# Reading a nanobody interface, one replacement at a time

The target is an anti-sigma factor antagonist from Synechococcales: MDLSVLSESHTNYWLVTLKGDIDTKTAPSLLDALTKIDLSILSELRIDMAAVGFLSSAGLRAFVFAKQKMPFESRLILIGTNAEIADVINKTGLTQAITLVADHESIQ

The starting nanobody is: QVQLVESGGGLVQAGGSLRLSCAASGSISGALAAGWYRQAPGKQRELVAAIFSDGFILYADSVKGRFTLSRDNAKNTVYLQMNSLKPEDTAVYYCNVELDESYWGQGTQVTVSS

Predicted complex (target, then binder):
């Protein structure tokens, strides 16, 4: 399955909406899209994952890379991850760097 | 096509060590990720450790400090050094390499007796 990436700048955050699978073939295009954002000045990056079925380890690395480029006090938020994706993020301790929320309304 | 062959599994007592090897039939130097997953009876397959093209290594919390992932590009081999093994580490361990597509080994059994 291909990956659709929509990137939108908002006043107080940047939103990336993803549809499809983040696998070995598509993870590089995700990383490319993230590097086009001026991450060093963002307080908040939101990734809508509601239409994402699969996240490979290469895809997971792309999110960690993006967070590493963001300011220390900033938030990287994944919205609507399925249970398998949430499980790997929890079991690898990445919730200390990545915030998981159920939907856009859950963001504080 | 790349074939992955795991070795080094077996039966070991708790507190013991094993070293798993995953030999690839071709170059893995260009891999986006390489590492190990495991699956215990009745559980879903879970990530154990992965090394990425930039050298970053991610470990499952349950194995941090006990397991060490490494890669030898000259030998096209990925290693998992497993120390201080616990019965909870009992599982089939699968090698995974993400290159042009995702490649998997057939698995090697690790059994840790109490």
């Amino acid at each position: 399955m291909d990956l659709s990436v929509l990137s939108e700048s908002h006043t107080n955050y940047w939103l990336v909406t993803l549809k499809g699978d983040i696998d070995t073939k598509t993870a590089p295009s995700l990383l490319d899209a993230l590097t086009k954002i001026d991450l060093s000045i963002l307080s908040e990056l939101r990734i809508d994952m509601a239409a994402v079925g699969f996240l490979s380890s290469a895809g997971l690395r792309a999110f960690v890379f993006a967070k590493q480029k963001m300011p220390f006090e900033s938030r990287l938020i994944l919205i609507g991850t399925n249970a398998e994706i949430a499980d790997v993020i929890n079991k690898t301790g990445l919730t200390q760097a990545i915030t998981l929320v159920a939907d856009h309304e859950s963001i504080q | 096509q790349v074939q992955l062959v795991e070795s080094g599994g077996g039966l070991v007592q708790a507190g013991g060590s094993l070293r798993l090897s995953c030999a690839a039939s071709g170059s893995i130097s260009g891999a986006l990720a390489a590492g190990w997953y495991r699956q215990a009876p009745g559980k879903q397959r879970e990530l154990v450790a992965a090394i990425f093209s930039d050298g970053f290594i991610l470990y499952a919390d349950s194995v941090k400090g006990r397991f060490t992932l490494s890669r030898d590009n000259a030998k096209n081999t990925v290693y998992l050094q497993m120390n201080s093994l616990k019965p909870e580490d009992t599982a089939v361990y699968y090698c995974n390499v993400e290159l042009d597509e995702s490649y998997w080994g057939q698995g090697t059994q690790v059994t840790v007796s109490s």

Numbering is sequential along each chain, not by antibody convention. All structures are modelled, and all binding effects are predicted from those models rather than measured.

The nanobody's CDR2 lies against the target's helical S57, L60, R61 and V64, with binder D54 forming a salt bridge to R61. CDR1 and CDR3 meet around target T24. In the framework, binder E46 pairs with target K91, while binder D61 grips target K91, T92 and G93. Each design is compared with the incumbent, the best so far.

## Design 1: I57→T

Binder I57, in CDR2, makes no steady target contact. Is I57→T positive, negative or null for affinity?

Prediction: Positive, most likely. Threonine makes no steady contact either, and binder L58 loses touch with target L60, so the contacts do not explain the gain. T57 is carried forward.

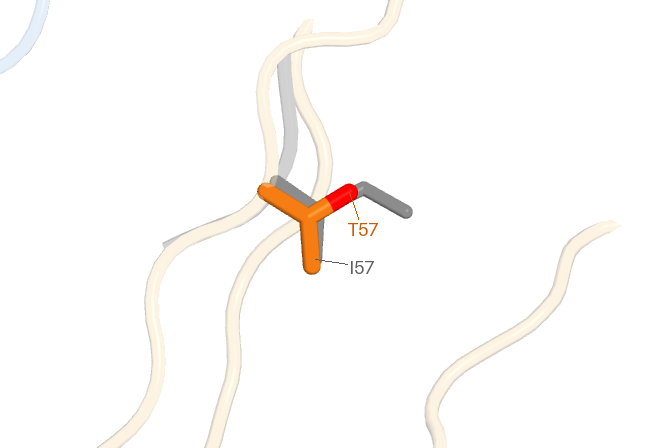
I57→T, with the old side chain gray and the new one orange; target residues, blue in close-ups, are too distant to appear. Only one of the repeated predictions is pictured each time, with dashes for its possible hydrogen bonds; the text follows the consensus of the predictions, so the two can differ.

## Design 2: F56→D

Binder F56, in CDR2, rests against target R61 and V64. Would swapping in F56→D be an upgrade for binding?

Prediction: No, a large downgrade. No reliable pose emerges. A short, charged side chain probably cannot replace the ring's broad nonpolar surface.

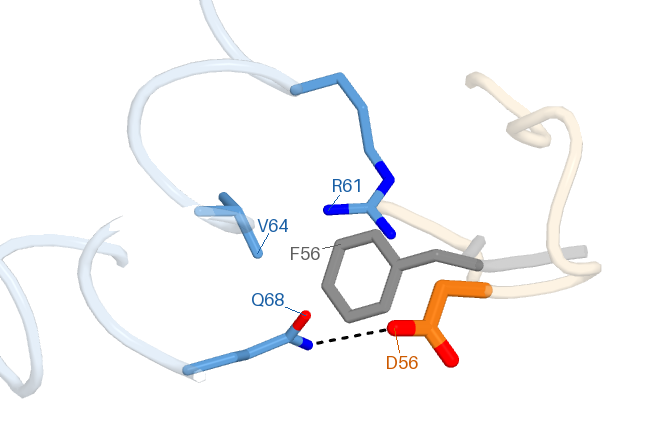
F56→D beside target R61, V64 and Q68.

## Design 3: A33→S

Binder A33, in CDR1, grazes target S57 and A58. Does A33→S strengthen, weaken or preserve binding?

Prediction: Weakens, by this estimate. The pose becomes uncertain. The added hydroxyl may be awkward to accommodate beside the target's alanine.

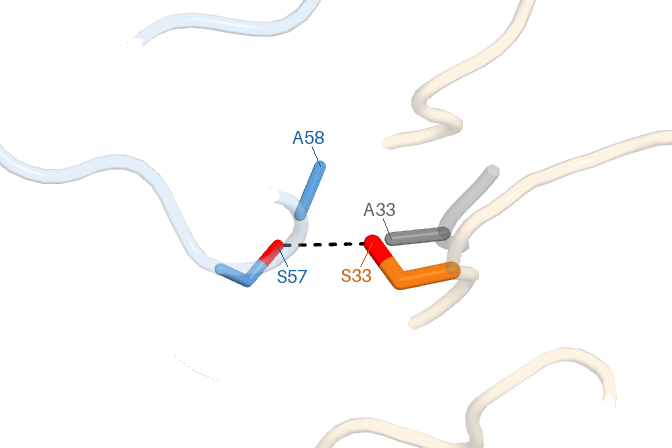
A33→S beside target S57 and A58.

## Design 4: E98→Q

Binder E98, in CDR3, leans on target T24 and hydrogen-bonds to target S56, S57 and the backbone of S57 and A58. How would binding shift with E98→Q?

Prediction: It would likely weaken sharply. The binder has no clear placement. Glutamine keeps the length but loses the charge, which probably suits the backbone NH groups at the start of this target helix.

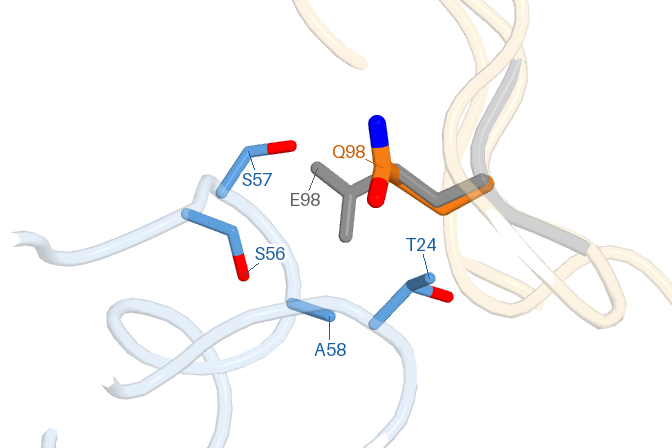
E98→Q, overlaid on the incumbent's pose, with target T24, S56, S57 and A58.

## Design 5: L58→S

Binder L58, in CDR2, packs against target T92 and L94. How does L58→S rate for affinity?

Prediction: Strongly negative, most likely. No dependable pose results. Small, polar serine presumably leaves this hydrophobic patch uncovered.

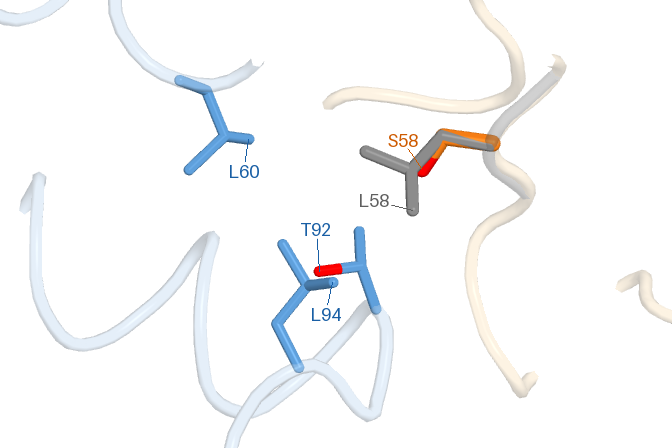
L58→S, overlaid on the incumbent's pose, with target L60, T92 and L94.

## Design 6: L32→A

Binder L32, in CDR1, nestles among target T24, P28 and A58. Would L32→A be an upgrade?

Prediction: No, a major downgrade. The pose is unresolved. Alanine is probably too short to bridge these residues.

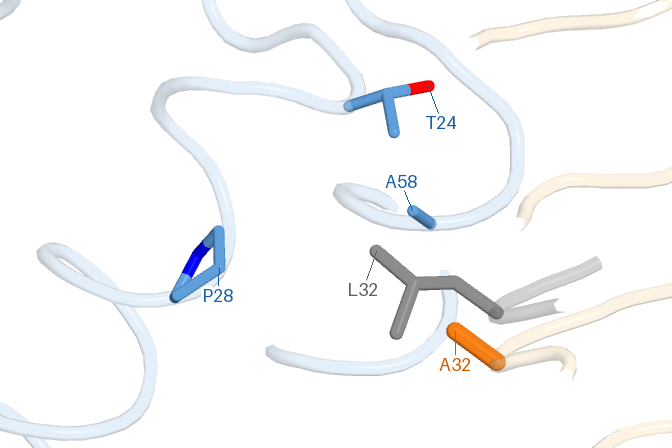
L32→A beside target T24, P28 and A58.

## Design 7: L32→K

The incumbent retains L32 against target T24, P28 and A58. Does L32→K strengthen, weaken or preserve binding?

Prediction: Weakens it greatly, by this estimate. Again, no convincing pose appears. Lysine has reach, but likely fits poorly because it brings charge to a largely nonpolar site.

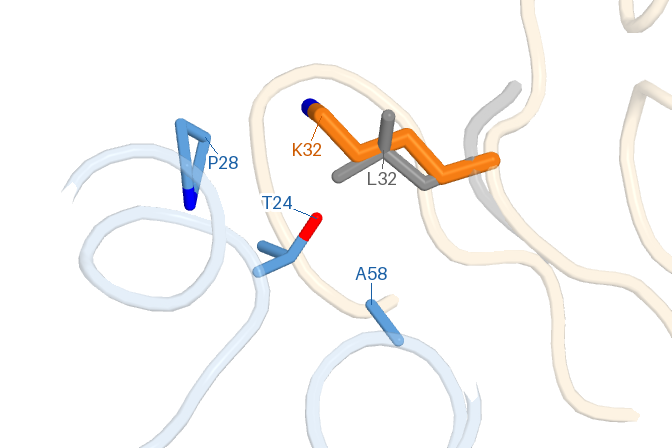
L32→K beside target T24, P28 and A58.

## Design 8: F56→A

Binder F56 covers target R61 and V64. How would binding shift with F56→A?

Prediction: It would likely weaken substantially. The placement is uncertain. Alanine adds no charge, so the missing ring looks sufficient to cause a loss.

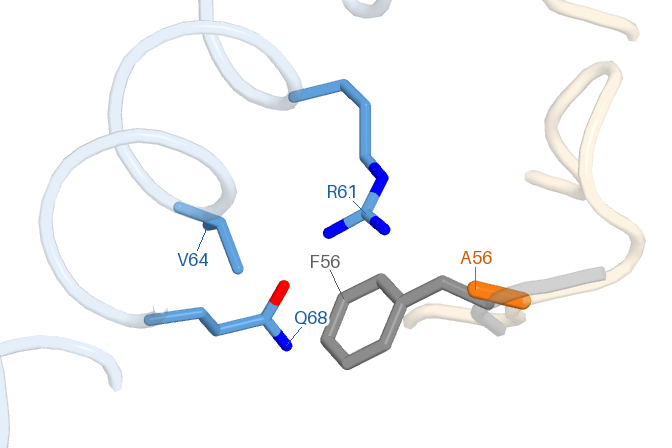
F56→A beside target R61, V64 and Q68.

## Design 9: L58→F

Binder L58 sits against target T92 and L94. Is L58→F positive, negative or null for affinity?

Prediction: Strongly negative, most likely. No reliable pose emerges. Phenylalanine is hydrophobic but bulkier; taken with serine, it suggests that this site selects for size and shape.

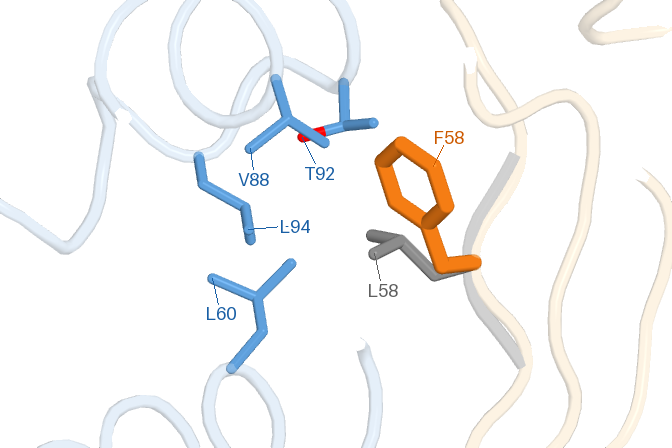
L58→F, overlaid on the incumbent's pose, with target L60, V88, T92 and L94.

## Design 10: E98→T

Binder E98 touches target T24 and hydrogen-bonds along target S56 to A58. Suppose E98→T goes in: is that an upgrade?

Prediction: No, a steep downgrade. The model cannot place the binder confidently. Threonine can hydrogen-bond, but probably lacks the necessary reach and charge.

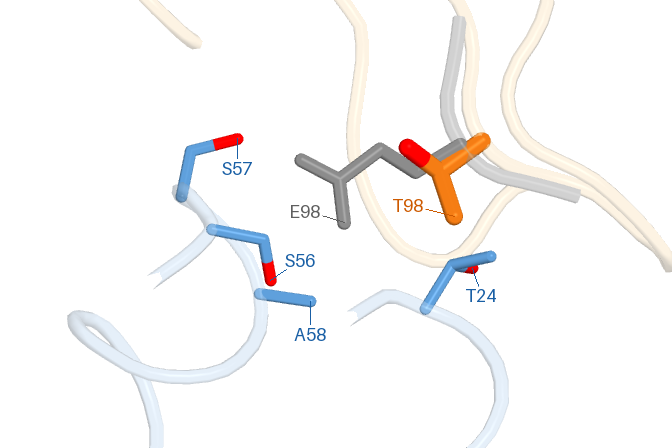
E98→T, overlaid on the incumbent's pose, with target T24, S56, S57 and A58.

## Design 11: L99→T

Binder L99, in CDR3, hydrogen-bonds through its backbone to target T24. Does L99→T strengthen, weaken or preserve binding?

Prediction: Weakens it markedly, by this estimate. The pose becomes doubtful. Threonine has the same backbone groups, so the contact alone does not explain this; its branching might alter the loop's shape.

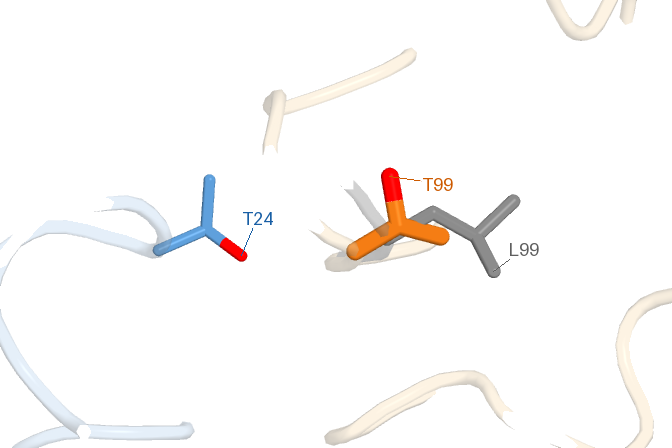
L99→T, overlaid on the incumbent's pose, with target T24.

## Design 12: F52→V

Binder F52, in CDR2, lies against target S57 and R61. How would binding shift with F52→V?

Prediction: It would likely weaken a great deal. No clear pose is found. Valine stays nonpolar but probably cannot span this stretch of helix as a ring does.

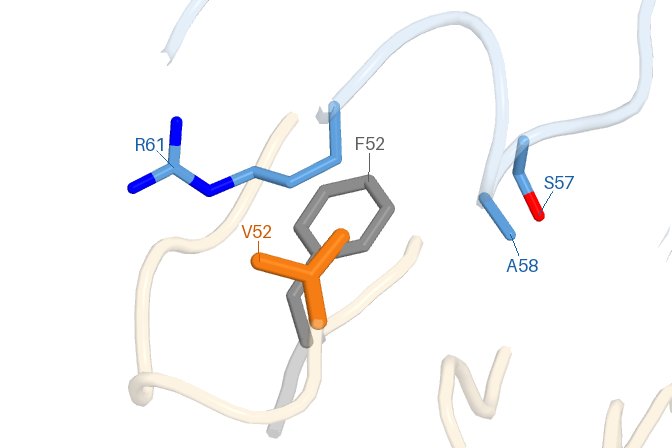
F52→V, overlaid on the incumbent's pose, with target S57, A58 and R61.

## Design 13: S102→N

Binder S102, in CDR3, only brushes target T24. How does S102→N rate for affinity?

Prediction: Strongly positive, most likely. Asparagine also just brushes T24, but contacts change elsewhere. Binder A33 and E98 now pack against target A58, and binder Y37 hydrogen-bonds to target S57. E98 gives up its bond to the S57 side chain while keeping the backbone one. The benefit seems indirect, perhaps from a reseating of CDR3. N102 joins T57 in the incumbent.

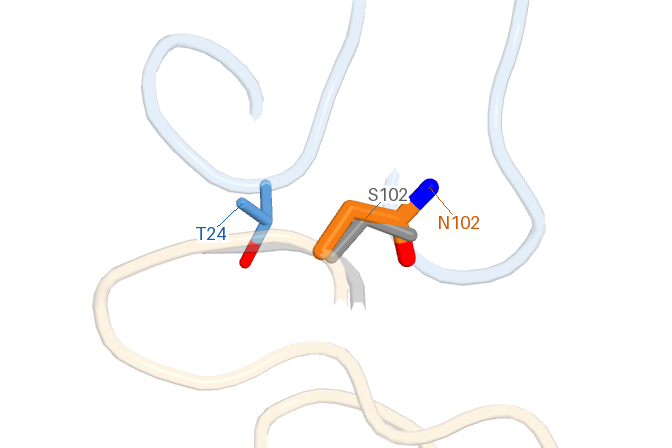
S102→N beside target T24.

## Design 14: L32→F

In the new incumbent, L32 still meets target T24, P28 and A58. Would swapping in L32→F be an upgrade?

Prediction: No, a large downgrade. Phenylalanine keeps only the P28 contact, and binder A33 loses its packing against target A58. The ring appears too bulky to settle where leucine fits.

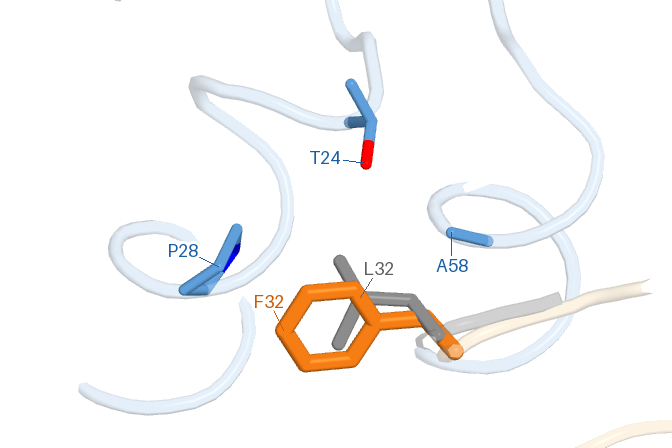
L32→F beside target T24, P28 and A58.

## Design 15: F56→D

Binder F56 still packs against target R61 and V64. With N102 present, does F56→D strengthen, weaken or preserve binding?

Prediction: Weakens it greatly, by this estimate. This time there is a pose: aspartate touches R61 and forms a salt bridge with it, but leaves V64. The charge pair apparently cannot repay the lost aromatic packing.

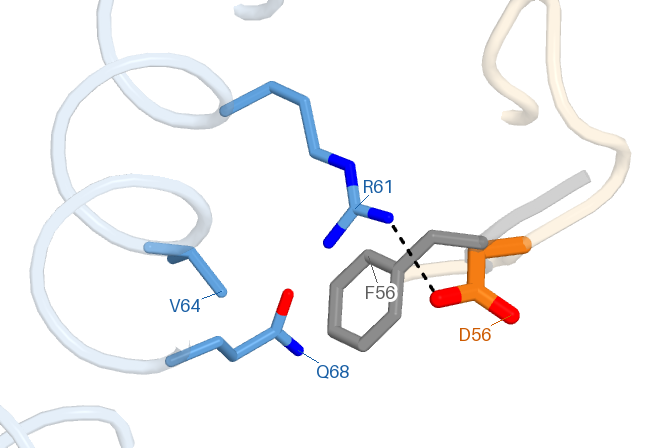
F56→D beside target R61, V64 and Q68.

## Design 16: E98→N

Binder E98 now packs against target T24 and A58, hydrogen-bonding to target S56 and the backbone of S57 and A58. How would binding shift with E98→N?

Prediction: It would likely weaken sharply. No trustworthy pose results. Asparagine, glutamine and threonine all lack the carboxylate, which points to that group as the key feature.

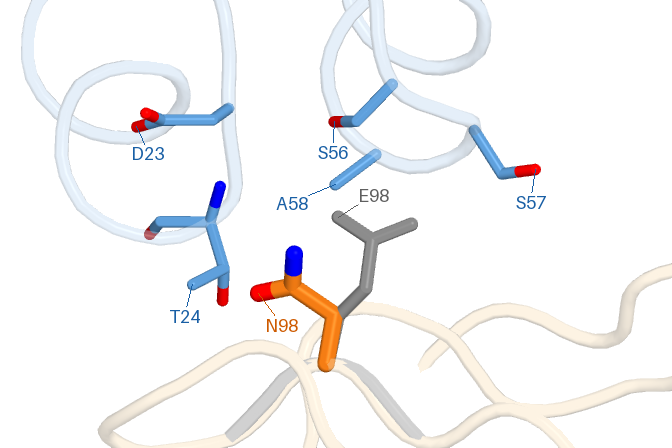
E98→N, overlaid on the incumbent's pose, with target D23, T24, S56, S57 and A58.

## Design 17: L58→F

Binder L58 now contacts target L60 as well as T92 and L94. In this setting, is L58→F positive, negative or null for affinity?

Prediction: Strongly negative, most likely. The pose is again uncertain, suggesting that the ring is still a poor fit.

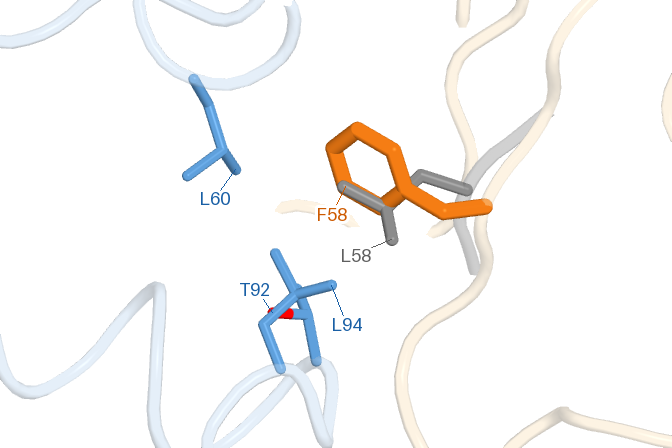
L58→F beside target L60, T92 and L94.

## What this target wants

The best design is Design 13, carrying I57→T + S102→N. It has a confidently modelled interface and is predicted to bind far better than the start.

Its sequence is: QVQLVESGGGLVQAGGSLRLSCAASGSISGALAAGWYRQAPGKQRELVAAIFSDGFTLYADSVKGRFTLSRDNAKNTVYLQMNSLKPEDTAVYYCNVELDENYWGQGTQVTVSS

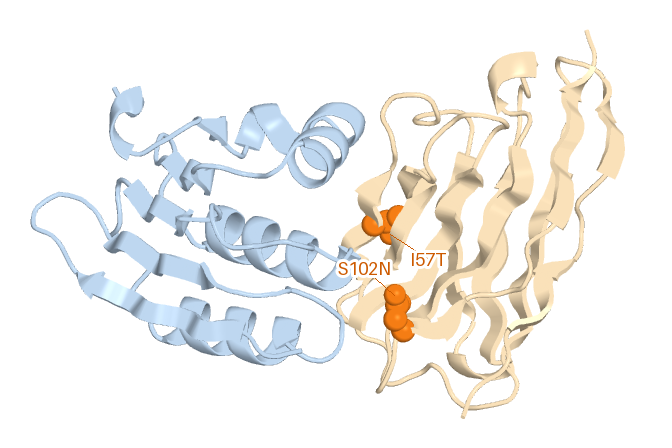
The final complex, with the target pale blue, the binder pale orange and the replaced side chains as orange spheres.

The predictions favor glutamate at binder position 98, offering its carboxylate to target S56 and the backbone of S57 and A58. They favor phenylalanines at binder 52 and 56, covering target S57, R61 and V64. Leucine suits binder 32, against target T24, P28 and A58, and binder 58, against target L60, T92 and L94. Binder A33 and L99 are also worth keeping. The salt bridges from binder D54 to target R61 and binder E46 to target K91 persist, as do binder D61's contacts, but none is tested by replacement.

The predictions argue against neutralizing E98, shrinking either ring, trading F56 for a salt bridge, or putting small, charged or aromatic residues in place of the packed leucines where these are tried. Both predicted gains, T57 and N102, come at binder positions with little or no direct target contact.